The target was a DUF2249 domain-containing protein from Sulfurovum sp.

Target sequence: MIKIPLDARELEHPIPLQLAIGYLQKMSQEEYLYMLHRKRPVPLIELAKEKGFICLVEKDKQEVWHILISKNQEINLEELMDV

Starting antibody Fv, numbered sequentially along each chain: VH: QVHLVQSGAEVKEPGSSVTVSCKASGGNFLYYRFSWVRQAPGQGLEWMGGIVLIADLVTSAQRFQGRVTFTADESTTTVYMDLSSLRSDDTAVYYCARAELNLEDDSDSRFNGDNQSWGQGTLVTVSS VL: EIVMTQSPATLSLSSGERATLSCRASRSVKSGLAWYQQKPGQAPRLLIYDASSRATGFSARFAGSGSGTEFTLTISSLQSEDSAIYYCQQQRYFGPMTFGQGTKVEIK

This is the structural model for those sequences.
């Protein structure tokens, strides 16, 4: 699996959503989005699920949200999570 | 003062198509969810589908897939519903509705308050 | 597809009584639930959004509650102008937004 990194910790809405939409539109079965954010990106998560992507969302000990999104239904996103 | 103005009533033959327009005034066209809802005489509300421009997303209810198309023209702030292969049970009032999305991260609210409006409705009658 | 089921189909009460309307979702919608009021010959009017937030222009007599799969609309002290059909609808940012079949509220 190939990581597409997106660090959105200093971006304001709706820029994190717009950038992530661009990645999701172009993403292959071999790729996954790894997003960092200071906030839980609820609109993005709902959009990804509506488009049939799988998602994993966790907050680390530094209060940073880690968001993994893939179109590959057969992978285990927990194994790709860095926390 | 947000207004949605729909095109006028139509009488159609079975097997034909209809286009209903909905012109929006006020607000930022990009940040709204536009929905189409119909109501057959004496029946409940039926969500048909909609469009969200910021997300590049068009969604239709499963029963209308293959027959309905939703489009938008940002330059005229107008949304359209095209329904094809009409039959008598498509006779209904067709409404457009607009709700301003809440795009703040971590918000549980999906919309900015009660910032929603409905068009006046368009009666489409399909001859039997 | 999430199915929204309302009960009862018709609620016939006297002025001043408490009306309780129910809406059940076939899967969890969390707090993403709206209620609409529709009077004859009119477009639906948003009454409740986000399960419990009341829309501008409606009296505090209207209260929404619930989350997940079970939701309730309560009308305290029913007034003659409250006679209408009430619909629940699942709310989403980007997905389908199906309606329940409606509950007709009548004043005797």
């Amino acid at each position: 699996m190939i990581k597409i990194p997106l660090d959105a910790r200093e971006l304001e809405h709706p820029i994190p959503l717009q950038l992530a939409i661009g990645y999701l539109q172009k993403m292959s079965q071999e790729e996954y989005l790894y997003m960092l954010h200071r906030k839980r990106p609820v609109p993005l998560i709902e959009l990804a699920k509506e488009k049939g992507f799988i998602c994993l969302v966790e907050k680390d000990k530094q209060e940073v949200w880690h968001i993994l999104i893939s179109k590959n239904q057969e992978i285990n996103l927990e194994e790709l999570m860095d926390v | 003062q947000v207004h949605l103005v729909q095109s006028g009533a139509e009488v159609k033959e079975p097997g034909s198509s209809v286009t209903v327009s909905c012109k929006a005034s006020g607000g930022n066209f990009l940040y709204y969810r536009f929905s189409w809802v119909r109501q057959a005489p004496g029946q409940g509300l039926e969500w048909m589908g909609g469009i969200v421009l910021i997300a590049d997303l068009v969604t239709s209810a499963q029963r209308f897939q293959g027959r309905v198309t939703f489009t938008a023209d940002e330059s005229t702030t107008t949304v359209y519903m095209d329904l094809s292969s009409l039959r008598s049970d498509d006779t209904a009032v067709y409404y457009c509705a607009r709700a301003e999305l809440n795009l703040e991260d971590d918000s549980d609210s999906r919309f900015n308050g009660d910032n929603q409006s409905w068009g006046q409705g368009t009666l489409v009658t399909v001859s039997s | 597809e999430i199915v929204m089921t309302q009960s009862p189909a018709t609620l016939s009460l006297s002025s001043g009584e408490r009306a309780t309307l129910s809406c059940r979702a076939s899967r969890s919608v969390k707090s993403g639930l709206a209620w609409y009021q529709q009077k004859p010959g009119q477009a639906p009017r948003l009454l409740i959004y986000d399960a419990s937030s009341r829309a501008t222009g409606f009296s505090a007599r209207f209260a929404g509650s619930g989350s997940g799969t079970e939701f309730t609309l309560t009308i305290s002290s029913l007034q003659s102008e409250d006679s209408a059909i009430y619909y629940c609808q699942q709310q989403r940012y980007f997905g389908p937004m199906t309606f329940g079949q409606g509950t007709k509220v009548e004043i005797k």

All structures and binding changes here were computed predictions, and none was confirmed by measurement.

## Heavy 30 and light 93

We began with heavy p.Leu30Gly/light p.Tyr93Leu, and this variant seemed, by prediction, to bind more strongly than the starting design. It became the parent.

In CDR-L3, light Tyr93 had made no steady contact, whereas leucine packed on the target's helical Pro43, a natural nonpolar partner. Heavy 30, in CDR-H1, made no lasting contact as either residue. Elsewhere, heavy Asp56 gained a backbone hydrogen bond to target Lys51, and light Lys30 no longer sat near the like-charged target Arg40. Heavy Asp106 lost its packing on target Lys39, and heavy Arg110 its salt bridge to target Glu46. The new packing may have helped, but the substitutions came together.

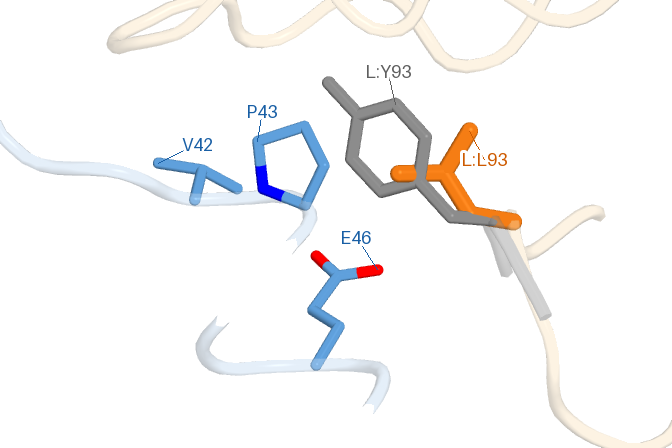
Light p.Tyr93Leu beside target Val42, Pro43 and Glu46, with the old side chain gray, the new one orange and target residues blue. Throughout, dashed lines are the polar contacts of just the one model drawn; only those that persist from model to model count as bonds in the text.

## Heavy 54 and 103

Looking at heavy p.Ile54Ser/heavy p.Leu103Tyr, the predicted binding verdict was unfavorable, so we kept the parent.

Heavy 54, in CDR-H2, only grazed target Ile21 before and after. Heavy 103, in CDR-H3, packed on target Leu17 as either residue, while heavy Asp106 lost a backbone hydrogen bond to target Arg40. Both substitutions put a hydroxyl near a hydrophobic helix residue, plausibly a poorer match, though either could have been responsible.

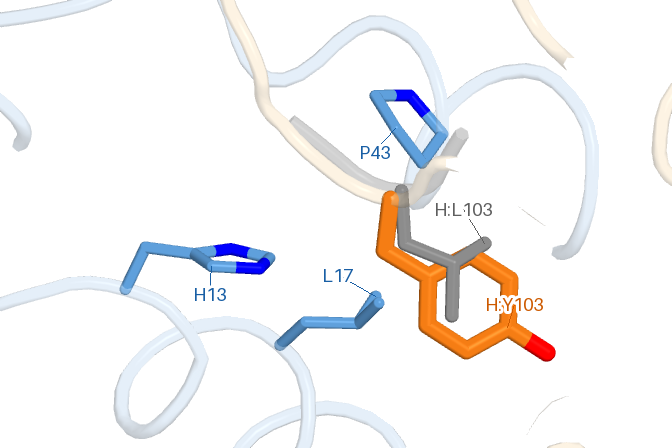
Heavy p.Leu103Tyr with target His13, Leu17 and Pro43.

## Heavy 55 and light 93

Predicted binding with heavy p.Ala55Ser/light p.Leu93Met worsened, and the parent stayed.

Light Met93 packed on target Pro43 as leucine had. In CDR-H2, heavy Ser55 kept alanine's packing on target Leu47, but the backbone hydrogen bonds from heavy 55 and Asp56 to target Lys51 both disappeared. Heavy Ile54 gained packing on target Ile21, and heavy Leu57 on Lys51. Perhaps the loop shifted and the packing could not repay the lost bonds, but neither substitution was tested alone.

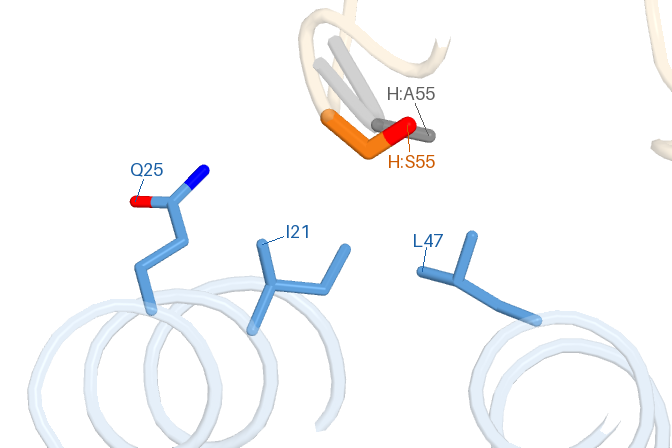
Heavy p.Ala55Ser with target Ile21, Gln25 and Leu47.

## Heavy 54 and light 53

The modelled interaction made by the heavy p.Ile54Phe/light p.Ser53Thr variant gained strength over the parent, and we carried both substitutions forward.

Where heavy Ile54 had only brushed target Ile21, phenylalanine packed against it. A longer, broad hydrophobic side chain suits an aliphatic partner just out of reach. Light 53, in CDR-L2, had no steady contact either way, so the ring was the likelier contributor, although that remained an inference.

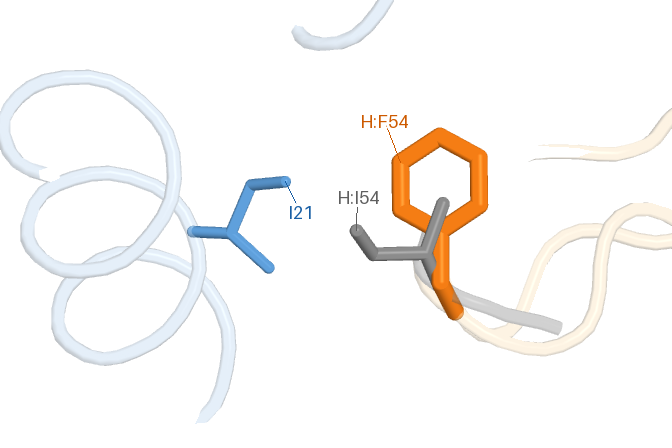
Heavy p.Ile54Phe with target Ile21.

## Light 93

Should the binder carry light p.Leu93Arg, the prediction went, its affinity for the target would rise. This variant became the parent.

Arginine kept leucine's packing on target Pro43 and added a salt bridge to target Glu46, about one helical turn along. Notice the two jobs: its aliphatic stem can lie against a proline while its charged tip reaches a carboxylate. This substitution came alone, so the predicted gain belonged to it.

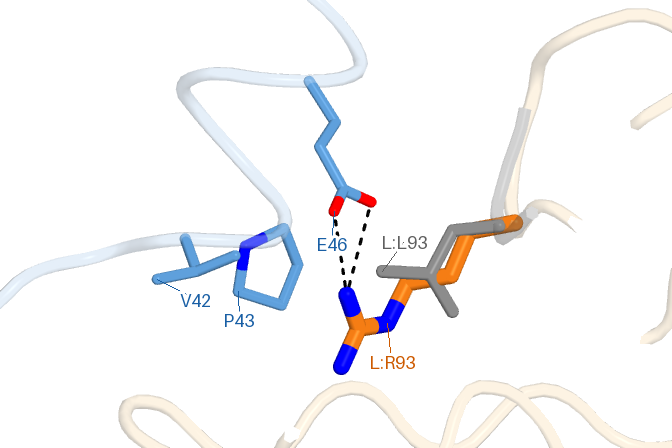
Light p.Leu93Arg with target Val42, Pro43 and Glu46.

## Heavy 30 and light 93 revisited

The heavy p.Gly30Leu/light p.Arg93Tyr variant seemed in the model to bind far less strongly than the parent, and we set it aside.

Both starting residues had returned. Heavy 30 still made no steady contact. Light Tyr93 now packed on target Pro43 and Glu46, with a backbone hydrogen bond to Glu46, but arginine's salt bridge was gone. Heavy Arg110 bridged to Glu46 instead, heavy Leu103 gained packing on Pro43, and heavy Asp106 bonded backbone to backbone with target Arg40. These additions evidently did not compensate. Losing the charge at light 93 probably mattered, though heavy 30 may have contributed.

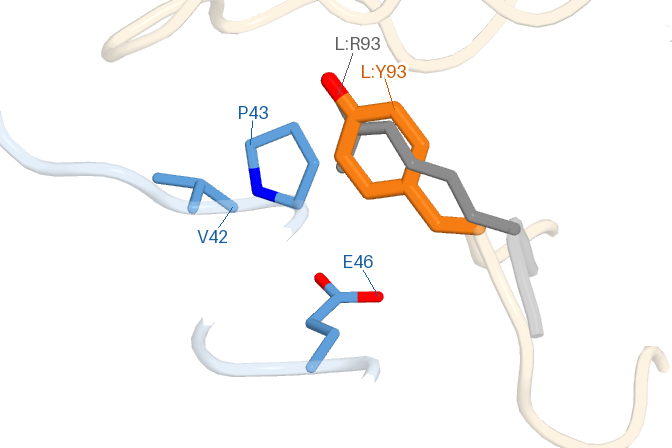
Light p.Arg93Tyr with target Val42, Pro43 and Glu46.

## Heavy 57 and light 94

For heavy p.Leu57Thr/light p.Phe94Tyr, the computed verdict on binding was unfavorable, and the parent stood.

Heavy Leu57, in CDR-H2, had packed on target Leu47 and Glu50, while the shorter threonine only skimmed Leu47 and Lys51. Light Phe94, in CDR-L3, had lain along target Pro43, Glu46, Leu47 and Glu50. Tyrosine traded the Pro43 packing for a hydrogen bond to its backbone and kept the rest. Heavy Asp106 gained packing and a backbone bond with target Arg40. Thinner nonpolar coverage of the helix could explain the result, without telling us which substitution cost more.

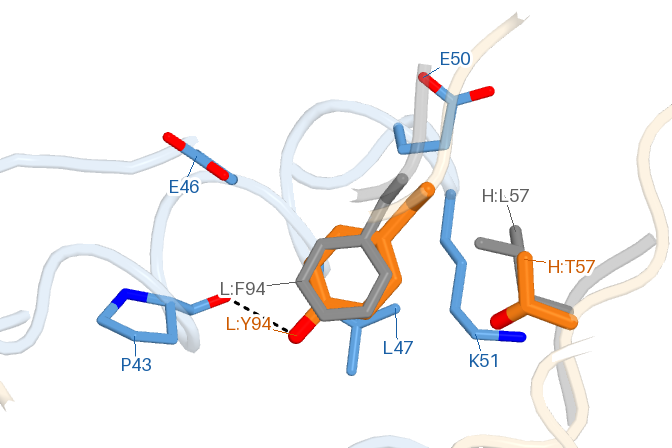
Light p.Phe94Tyr/heavy p.Leu57Thr with target Pro43, Glu46, Leu47, Glu50 and Lys51.

## Tyrosine at heavy 104

Predicted binding with heavy p.Glu104Tyr held, and we retained the parent.

In CDR-H3, heavy Glu104 had packed on His13 in a target loop, and tyrosine did likewise. An aromatic ring can stack with histidine, but here it apparently offered nothing beyond what glutamate supplied.

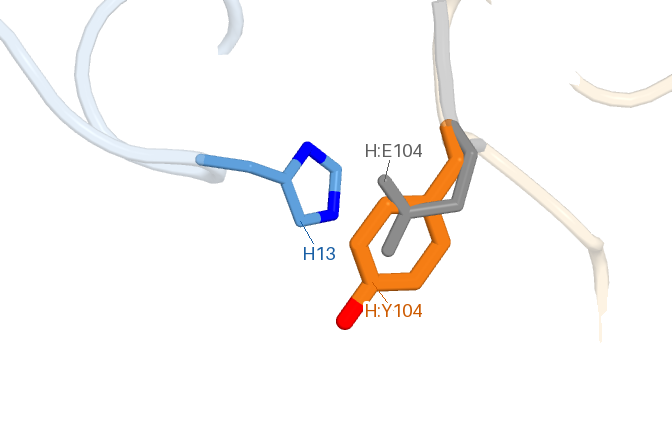
Heavy p.Glu104Tyr with target His13.

## Aspartate at heavy 104

The heavy p.Glu104Asp variant kept the parent's computed interaction strength and was not adopted.

Aspartate, one methylene shorter, gave up the packing on target His13 and only grazed it and Pro43. Light Arg93 picked up packing on target Glu46. Close contact with His13 therefore looked dispensable.

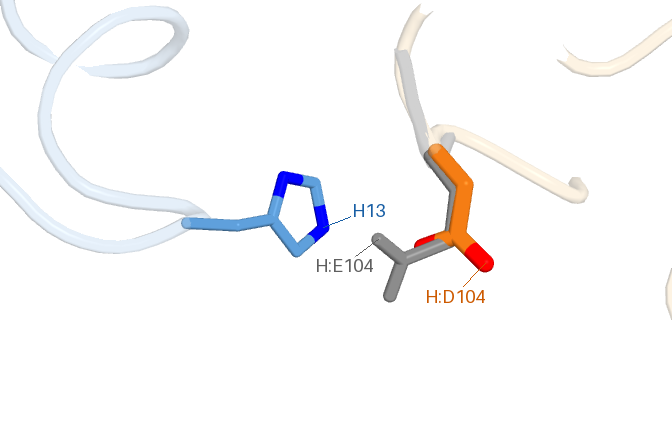
Heavy p.Glu104Asp with target His13.

## Heavy 116

With heavy p.Gln116Glu, affinity was expected to hold steady, so the parent was unchanged.

This CDR-H3 position had no lasting target contact as amide or acid, presumably leaving the new charge without a partner. Light Arg93 again gained packing on target Glu46, with no evident benefit.

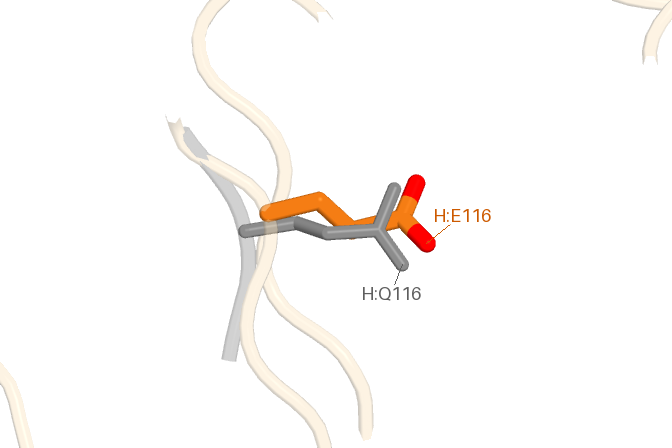
Heavy p.Gln116Glu, with no target residue close enough to be drawn.

## Leucine at heavy 104

The heavy p.Glu104Leu variant seemed, as modelled, to bind about as strongly as the parent, which we kept.

Leucine packed on target His13 just as glutamate had. Swapping a charge for a hydrocarbon made little difference, suggesting that this contact offered no hydrophobic reward.

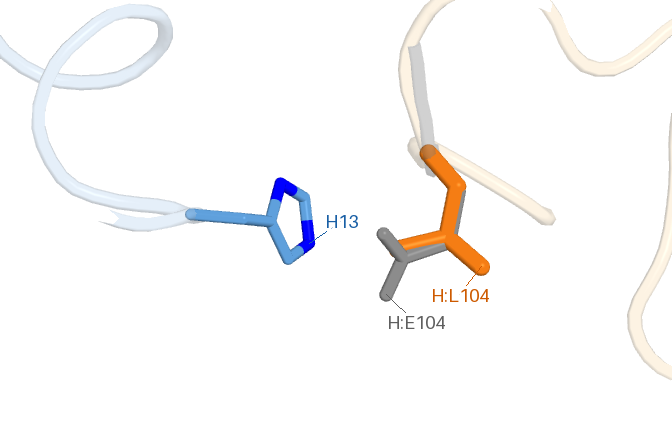
Heavy p.Glu104Leu with target His13.

## Lysine at heavy 104

Looking at heavy p.Glu104Lys, the predicted verdict was neutral, and glutamate stayed.

Lysine replaced the packing on target His13 with glancing contact to His13 and Pro43. Heavy Asp106 gained its backbone bond to target Arg40, and light Arg93 packed on target Glu46. Even charge reversal was tolerated, so this position appeared to care little about side-chain chemistry.

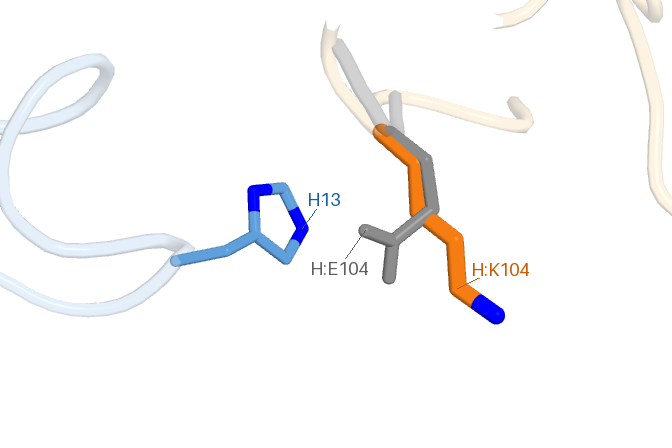
Heavy p.Glu104Lys with target His13.

## Light 95

Modelled binding with light p.Gly95Leu worsened, and we left it behind.

Light Gly95, in CDR-L3, had just brushed target Glu50, and leucine made no steady contact. Packing was lost between light Phe94 and target Glu50, heavy Phe54 and target Ile21, and heavy Leu57 and target Leu47. Instead, heavy Phe54, Leu57 and Arg110 packed on target Leu47, Lys51 and Glu46, respectively. Glycine's small size or backbone freedom may have let the loops seat properly.

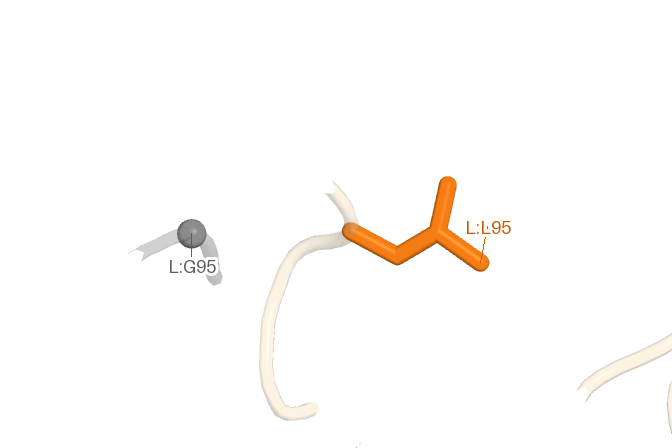
Light p.Gly95Leu, with the old binder laid onto the new pose and no target residue close enough to be drawn.

## Light 94

The predicted interaction made by the light p.Phe94His variant lost a great deal of strength against the parent, which remained in place.

Histidine hydrogen-bonded to target Glu46 and packed on Glu50, but gave up phenylalanine's packing on Pro43, Glu46 and Leu47. Heavy Ala55 and Leu57 also lost target Leu47, and heavy Glu104 lost target His13. Heavy Arg33 gained a salt bridge and heavy Thr59 a hydrogen bond to target Glu50, while heavy Leu57 packed on target Lys51. New polar contacts apparently could not replace the hydrophobic cluster around Leu47.

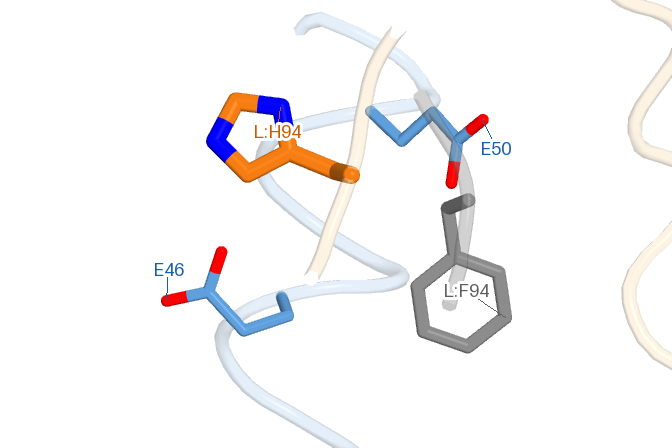
Light p.Phe94His with target Glu46 and Glu50, the old binder laid onto the new pose.

## Heavy 105

With heavy p.Asp105Ala, affinity was predicted to fall sharply, so we kept aspartate.

Heavy Asp105, in CDR-H3, had hydrogen-bonded to His37 on a target strand and packed on loop residues Lys39 and Pro41. Alanine has no side-chain hydrogen-bond acceptor, and it only grazed target Arg40, Val42 and Pro43. Heavy Leu57, light Arg93 and light Phe94 lost packing on target Leu47, Pro43 and Glu50, respectively, although heavy Arg110 bridged to target Glu46. The aspartate seemed to be an anchor that steadied the wider interface.

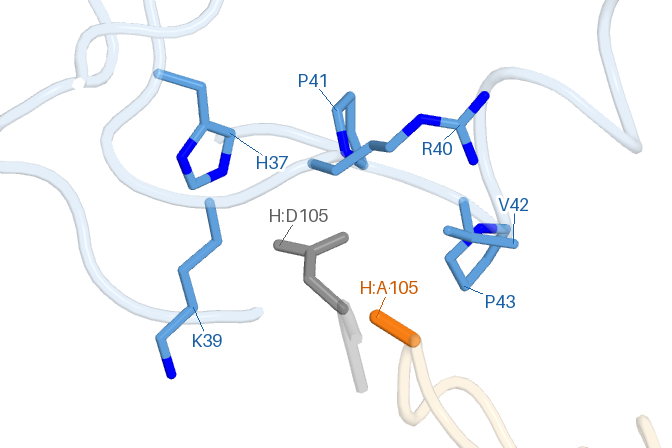
Heavy p.Asp105Ala with target His37, Lys39, Arg40, Pro41, Val42 and Pro43.

## Light 92

The light p.Arg92Ile variant seemed, by computation, to bind far less strongly than the parent and was not carried forward.

Light Arg92, in CDR-L3, had formed a salt bridge with target Glu50. The short, uncharged isoleucine could not, and made only slight contact with target Glu46. Heavy Leu57 also lost its packing on target Leu47. This acidic side of the helix appeared to need a long, positive partner.

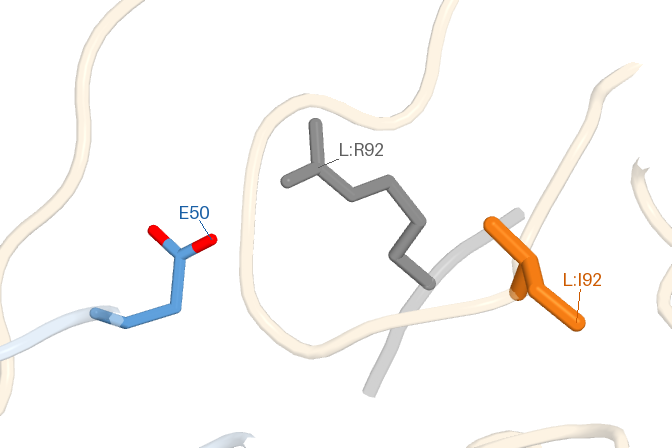
Light p.Arg92Ile with target Glu50.

## What this target wanted

The best design overall carried heavy p.Leu30Gly/heavy p.Ile54Phe/light p.Ser53Thr/light p.Tyr93Arg, and it was predicted to bind far better than the start.

Final sequence: VH: QVHLVQSGAEVKEPGSSVTVSCKASGGNFGYYRFSWVRQAPGQGLEWMGGIVLFADLVTSAQRFQGRVTFTADESTTTVYMDLSSLRSDDTAVYYCARAELNLEDDSDSRFNGDNQSWGQGTLVTVSS VL: EIVMTQSPATLSLSSGERATLSCRASRSVKSGLAWYQQKPGQAPRLLIYDASTRATGFSARFAGSGSGTEFTLTISSLQSEDSAIYYCQQQRRFGPMTFGQGTKVEIK

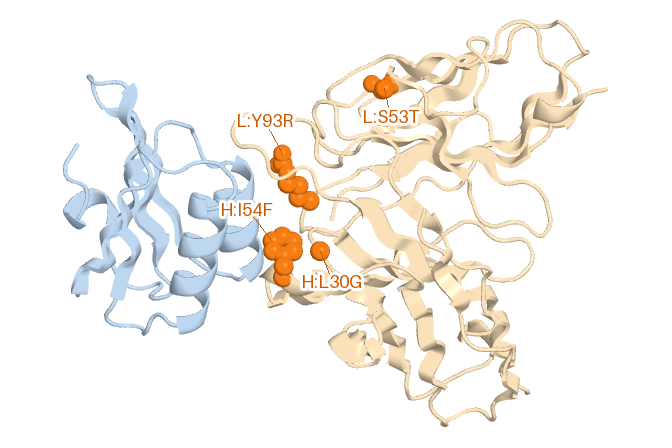
The whole final complex, with the target pale blue, the binder pale orange and side chains differing from the start as orange spheres.

So what did the predictions favor? On the target helix from Pro43 to Lys51, they favored a hydrophobic core with positive charges beside it. Light Phe94 and heavy Ala55 and Leu57 covered target Leu47, light Arg92 and Arg93 paired with target Glu50 and Glu46, and the backbone of heavy 55 and 56 held target Lys51.

On the other helix, the favored design placed nonpolar heavy Phe54 and Leu103 against target Ile21 and Leu17, though their evidence came from paired substitutions. Heavy Tyr31 hydrogen-bonded to target Gln18 but was never varied. At target His37, the predictions favored keeping the hydrogen bond from heavy Asp105. Heavy 104 tolerated every replacement tried, and heavy 116 accepted an acid.

The predictions argued against removing either light-chain arginine, trimming heavy Asp105, adding bulk at light Gly95, or trading nonpolar packing around target Leu47 for polar contacts.